The target is a eukaryotic SCP2 domain-containing protein, possibly a single domain of it.

Target sequence: MTLKNDAFPSSAAFDLISDSLSSSDAERKEAIQKGKAVLGFTLKNKEGKEDSWYIDLKDTGKVSKDVPKKVDVTLSLSDDDFGKLVSGKANAQKLFMSGKLKVKGAVTKATAVEPIFKKVQSKAKL

Starting nanobody, numbered sequentially rather than by an antibody scheme: EVQLVESGGGVVQPGGSLRLSCAASGFTLAFSINYWYRQAAGIERELIASIDHDGTTNYVDSVKGRFTISRDNSENTMYLQMNSLRAEDTGLYYCASFVFGGAGSSSLFSLYWGQGTLVTVSS

All structures and effects on binding were computed, not measured.

The first variant put serine in place of the binder's Phe98 and asparagine in place of its Leu108, both in CDR3. Phe98 had rested against the target's Val107, Thr108, Ala110 and Thr111. Leu108 had met the target's Leu85, Glu114 and Phe117, with a backbone hydrogen bond to that glutamate. Predicted affinity fell sharply relative to the starting design. No reliable pose emerged, probably because small polar groups could not cover these largely nonpolar helical surfaces, though neither replacement was isolated.

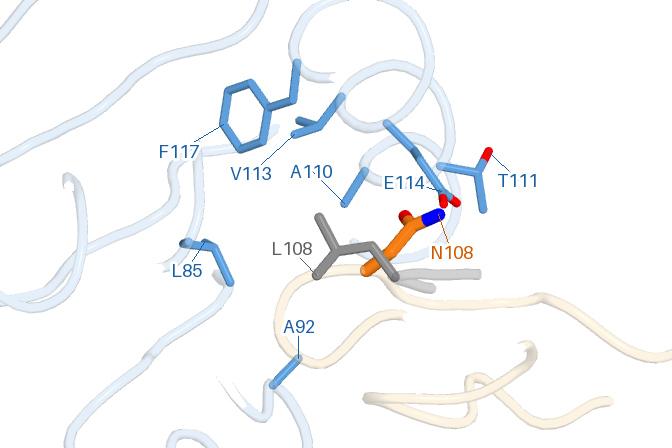
Asparagine (orange) in place of Leu108 (gray), laid onto the earlier design's pose, with target residues including Leu85, Glu114 and Phe117 in blue. Only one of the repeated predictions is pictured each time, with dashes for its possible hydrogen bonds; the text counts only contacts that most of the models share.

Next came tyrosine in place of His53 in CDR2 and valine in place of Phe109 in CDR3. The histidine had contacted the target's Phe96 and Met97, and the phenylalanine its Leu75, Leu101, Ala110, Thr111 and Val113. The prediction was a steep decline from the running best. The binder could not be placed with confidence. Valine may have been too short for that hydrophobic pocket, or tyrosine too bulky for its site.

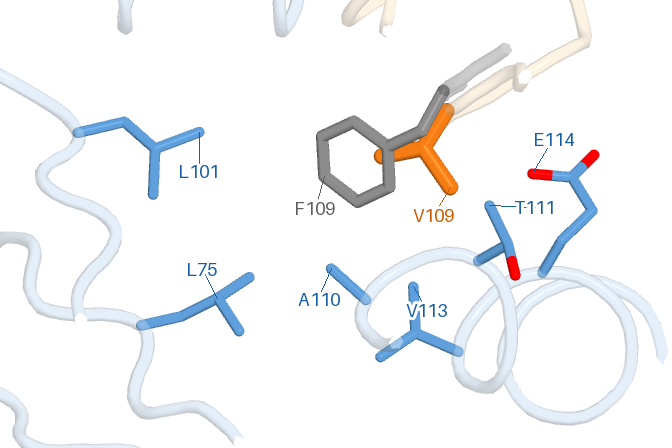
Valine in place of Phe109, with target residues including Leu75, Leu101 and Val113.

Another variant combined serine in place of Ala30, leucine in place of Phe98 and glycine in place of Ser107. Unlike the well-packed Phe98, Ala30 and Ser107 had only grazed the target, at Met97 and Glu114 respectively. There was reason to expect much weaker binding. Without a dependable pose the cause stayed uncertain, although losing the aromatic ring was a plausible contributor.

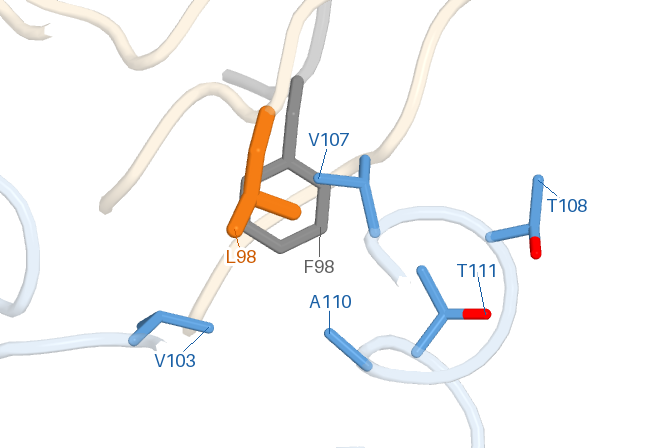
Leucine in place of Phe98, with the target's Val103, Val107, Thr108, Ala110 and Thr111.

Methionine in place of Phe31 in CDR1 was paired with tryptophan in place of Leu111 in CDR3. The phenylalanine had lain against the target's Gln93 and Met97, and the leucine against its Thr108. Modelled affinity dropped far below that of the running best. No convincing complex formed. Both new residues were hydrophobic, suggesting that shape mattered as well as greasiness.

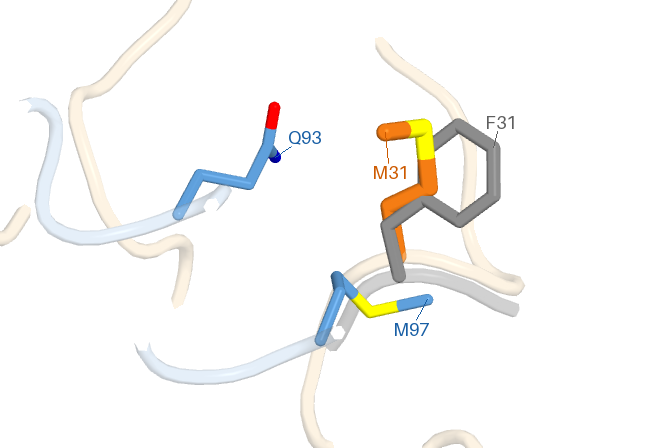
Methionine in place of Phe31, beside the target's Gln93 and Met97.

Leucine in place of Phe98 returned, now with proline in place of Gly104, a CDR3 residue without a lasting target contact. The computed result was a decline from the running best. Of the ring's target partners, leucine kept only Val107, which the binder's Tyr35 now also touched. A branched side chain probably covered this helix less well than a flat ring, though proline may have contributed.

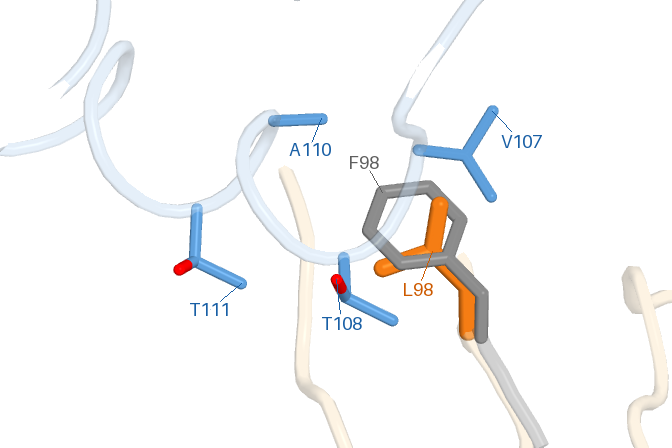
Leucine in place of Phe98, with the target's Val107, Thr108, Ala110 and Thr111.

Asparagine in place of Ser105 altered another CDR3 position with no persistent partner. Binding was expected to be neither stronger nor weaker, and the starting design remained the running best. Asparagine found no partner either, which likely explained the indifference.

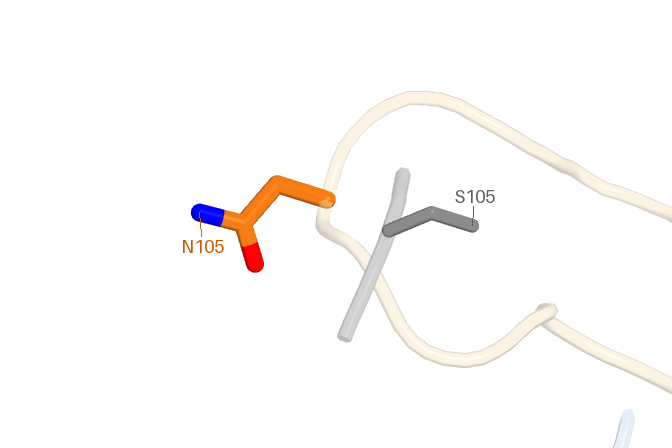
Asparagine in place of Ser105, with no target residue near enough to draw.

Methionine in place of Phe100 changed a CDR3 residue that had touched the target's Ala92, Gln93, Phe96, Leu101 and Val103. Predicted affinity decreased. Methionine lost the target's Leu101 and Val103 while keeping the rest, so the ring's breadth seemed to fill this site better than a slender, flexible chain.

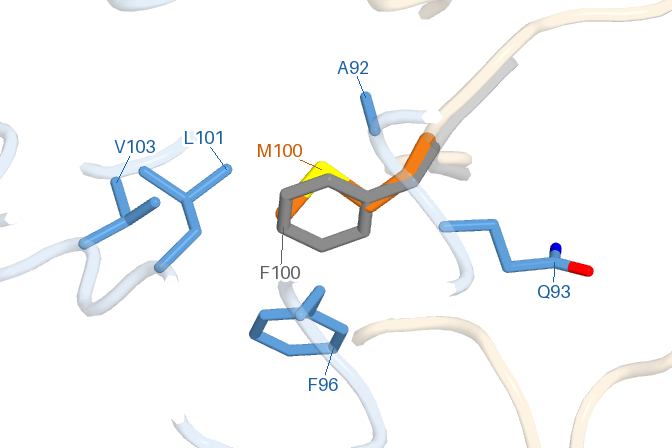
Methionine in place of Phe100, among the target's Ala92, Gln93, Phe96, Leu101 and Val103.

The next variant carried tyrosine in place of Asp52, lysine in place of Gly104 and asparagine in place of Ser105. Asp52, in CDR2, had brushed the target's Phe96, while the others had no stable contacts. The prediction was an improvement, and all three replacements entered the running best. Tyrosine lightly touched the target's Val103 and Val107, and the other two stayed free. Removing a charge beside a hydrophobic surface may have helped, but such faint contacts did not settle the cause.

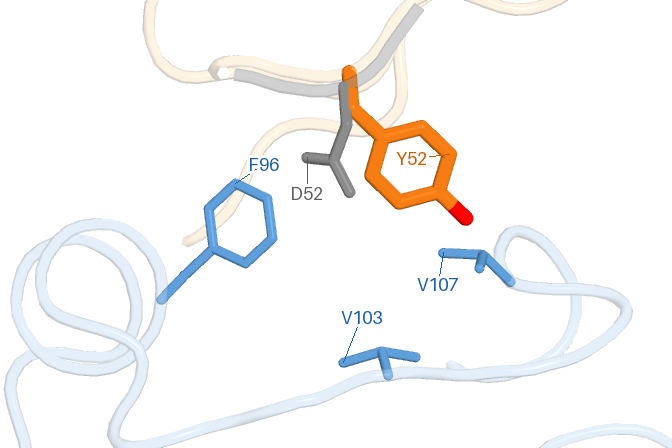
Tyrosine in place of Asp52, near the target's Phe96, Val103 and Val107.

Arginine in place of Ser106 then accompanied tryptophan in place of Leu108. The serine had skimmed the target's Glu114 and Lys118, and the leucine had sat against its Leu85, Glu114 and Phe117. There was reason to expect stronger binding, and both were carried forward. Tryptophan contacted the target's Leu75, Phe82, Leu85, Val86, Val113 and Phe117, hydrogen-bonded to the backbone of Leu85 and retained the backbone bond to Glu114. The binder's Phe109 also reached the target's Val103, while arginine only grazed its Glu114. Fuller occupation of the hydrophobic pocket was a plausible explanation, but the credit belonged to the pair.

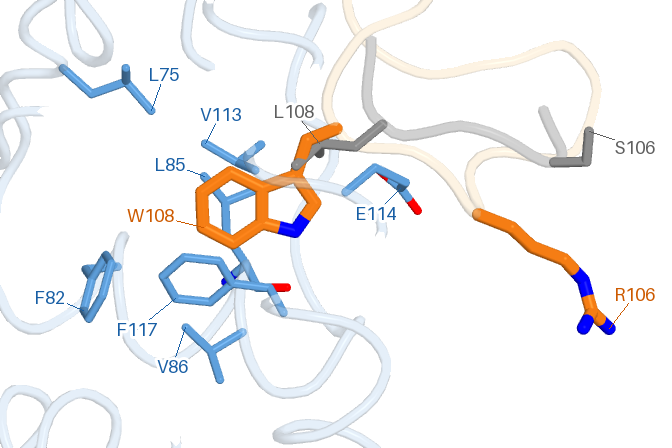
Tryptophan in place of Leu108 and arginine in place of Ser106, with target residues including Phe82, Leu85, Glu114 and Phe117.

Aspartate was tried in place of Asn105, which by now leaned on the target's Asn91. Computed affinity was roughly maintained, and asparagine stayed. Aspartate made no consistent contact, suggesting that this loop interaction contributed little.

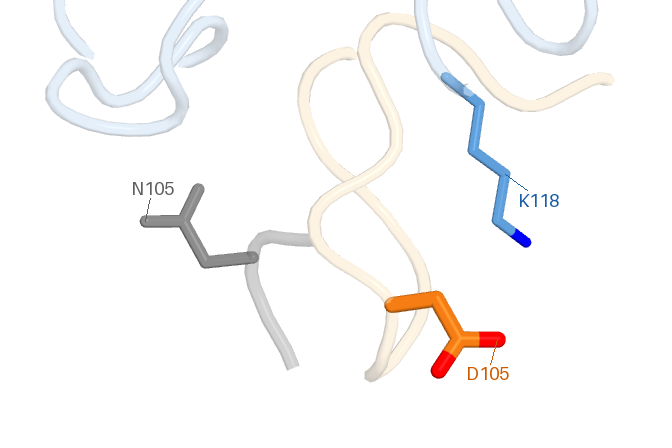
Aspartate in place of Asn105, with the old binder laid onto the new pose and the target's Lys118 drawn.

Aspartate in place of Ser110 changed a CDR3 residue in glancing contact with the target's Thr111. The modelled outcome was a large decline from the running best. The same light touch persisted, so contacts did not explain the loss. One possibility was the cost of partly burying a charge next to the binder's Phe109.

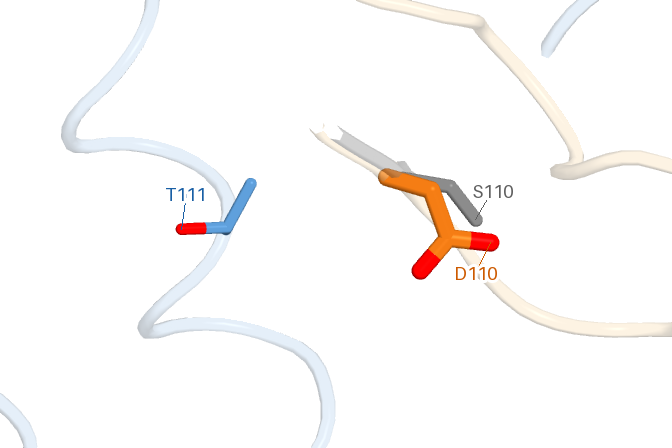
Aspartate in place of Ser110, beside the target's Thr111.

Tyrosine in place of Asn105 came with leucine in place of Trp108. The asparagine had touched the target's Asn91, and the tryptophan had filled the pocket around its Phe82 and Leu85. Binding was expected to be about as strong as before, and neither was adopted. Tyrosine had no regular partner, leucine resumed its original contacts, and the binder's Phe109 lost the target's Val103. A new backbone hydrogen bond between the binder's Gly101 and the target's Ala92 may have compensated, or tryptophan may have mattered less than its contacts implied.

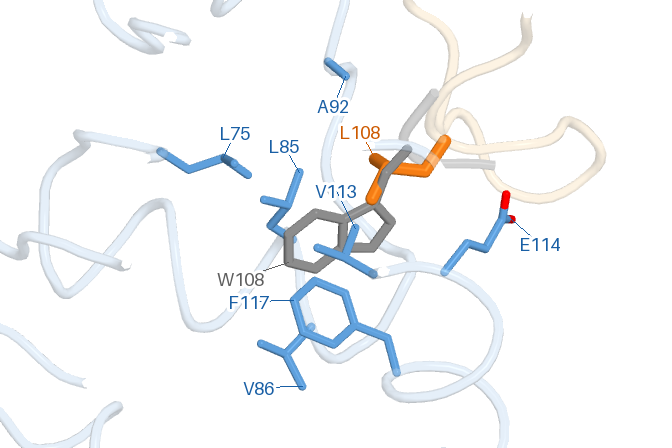
Leucine in place of Trp108, with target residues including Leu85, Ala92, Glu114 and Phe117.

Asparagine in place of Gly102 added a side chain where CDR3 had made no sustained contact. Predicted affinity increased, and this variant became the running best. Asparagine settled against the target's Gln93, and the binder's Gly101 formed backbone-to-backbone hydrogen bonds with the target's Ala92 and Gln93. The binder's Phe100 and Phe109 both lost the target's Val103. Replacing a flexible glycine probably steadied the loop in a shape suited to backbone pairing.

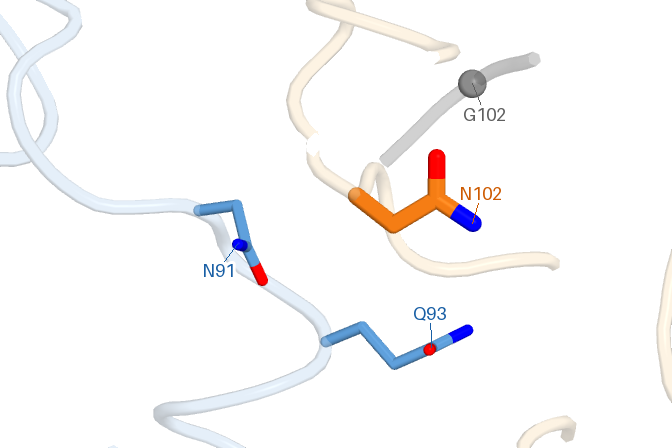
Asparagine in place of Gly102, with the old binder laid onto the new pose, near the target's Asn91 and Gln93.

Aspartate in place of Phe31 was combined with leucine in place of Trp108, removing one ring from the target's Gln93 and Met97 and the other from its Leu85 pocket. A decline from the running best was predicted. Aspartate kept the same neighbors, while leucine no longer reached the target's Leu75, Phe82, Val86 or Val113. The binder's Phe109 lost a backbone hydrogen bond to the target's Glu114, although Phe100 regained the target's Val103. A charge beside methionine, a less filled pocket, or both could have been responsible.

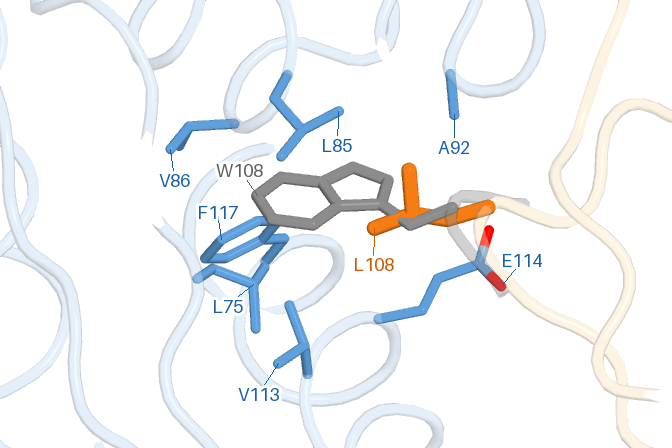
Leucine in place of Trp108, with target residues including Leu75, Leu85, Val86 and Val113.

Serine in place of Phe98 was then tested alone, at the site formed by the target's Val107, Thr108, Ala110 and Thr111. There was reason to expect far weaker binding. Serine managed only faint contact with the target's Val107 and Thr108. This isolated the position's importance, most likely as a broad nonpolar cover for the helix.

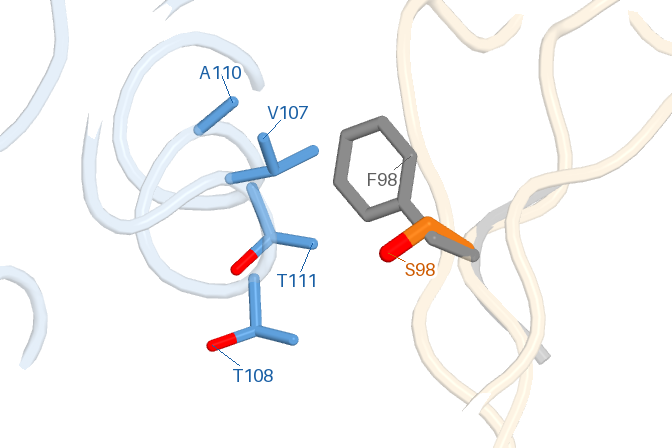
Serine in place of Phe98, facing the target's Val107, Thr108, Ala110 and Thr111.

Another variant had asparagine in place of both Phe31 and Phe98, and valine in place of Leu111. These had covered the target's Gln93 and Met97 and the helix around its Thr108. Computed affinity decreased greatly. No trustworthy pose was found, consistent with stripping nonpolar surface from several sites at once.

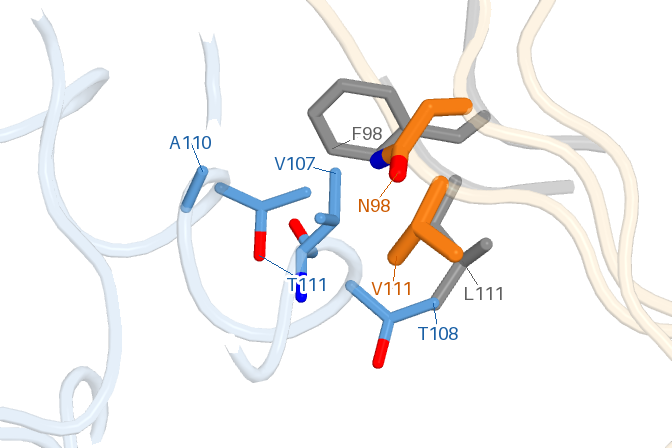
Asparagine in place of Phe98 and valine in place of Leu111, with the target's Val107, Thr108, Ala110 and Thr111.

Leucine in place of Phe98, on that same helix, was paired with glycine in place of Ser107, which had brushed the target's Glu114. The prediction was a severe decline from the running best. Leucine again held only the target's Val107, and glycine grazed its Ala92 and Glu114. The binder's Phe109 gained the target's Val103 but lost its backbone bond to Glu114. Both variants containing this pair fell further than the one pairing leucine with proline, hinting that a looser loop compounded the ring's loss, though their backgrounds differed.

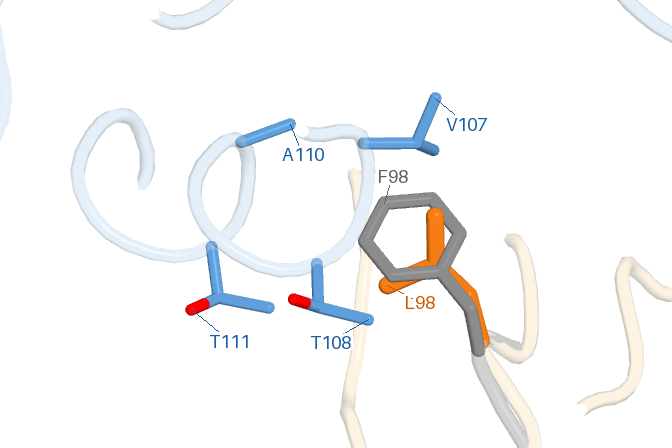
Leucine in place of Phe98, against the target's Val107, Thr108, Ala110 and Thr111.

The best design overall carried Tyr52, Asn102, Lys104, Asn105, Arg106 and Trp108. It had a confidently modelled interface and was predicted to bind far better than the starting nanobody.

Final sequence: EVQLVESGGGVVQPGGSLRLSCAASGFTLAFSINYWYRQAAGIERELIASIYHDGTTNYVDSVKGRFTISRDNSENTMYLQMNSLRAEDTGLYYCASFVFGNAKNRSWFSLYWGQGTLVTVSS

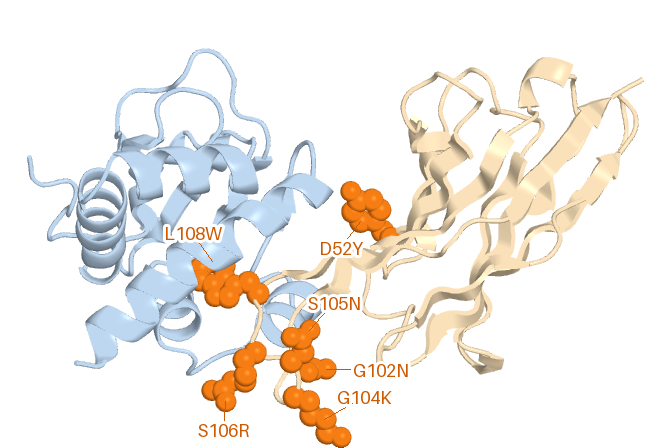
The whole final complex, with the target pale blue, the binder pale orange and side chains that differ from the start as orange spheres.

Against this target, the predictions favor large hydrophobic side chains in the binder's CDR3. These are phenylalanine at 98 for the helix bearing the target's Val107, at 100 for the surface around its Phe96 and, less certainly, at 109 for the pocket by its Leu75. Binder position 108 suits tryptophan, although leucine was tolerated in one combination. Around this core, the binder's Phe31, Ile33 and His53 cover the target's Gln93, Phe96 and Met97, while its Tyr35 and Leu111 meet the target's Thr108.

The predictions also favor asparagine at binder position 102, with the neighboring backbone paired to the target's Ala92 and Gln93. In the best design, Arg106 added a hydrogen bond to the backbone of the target's Gly88, whereas binder position 105 appears permissive. They disfavor smaller or polar residues at binder position 98, methionine at 100 and aspartate at 110, and, on evidence from combined replacements only, glycine at 107 or loss of the ring at 31.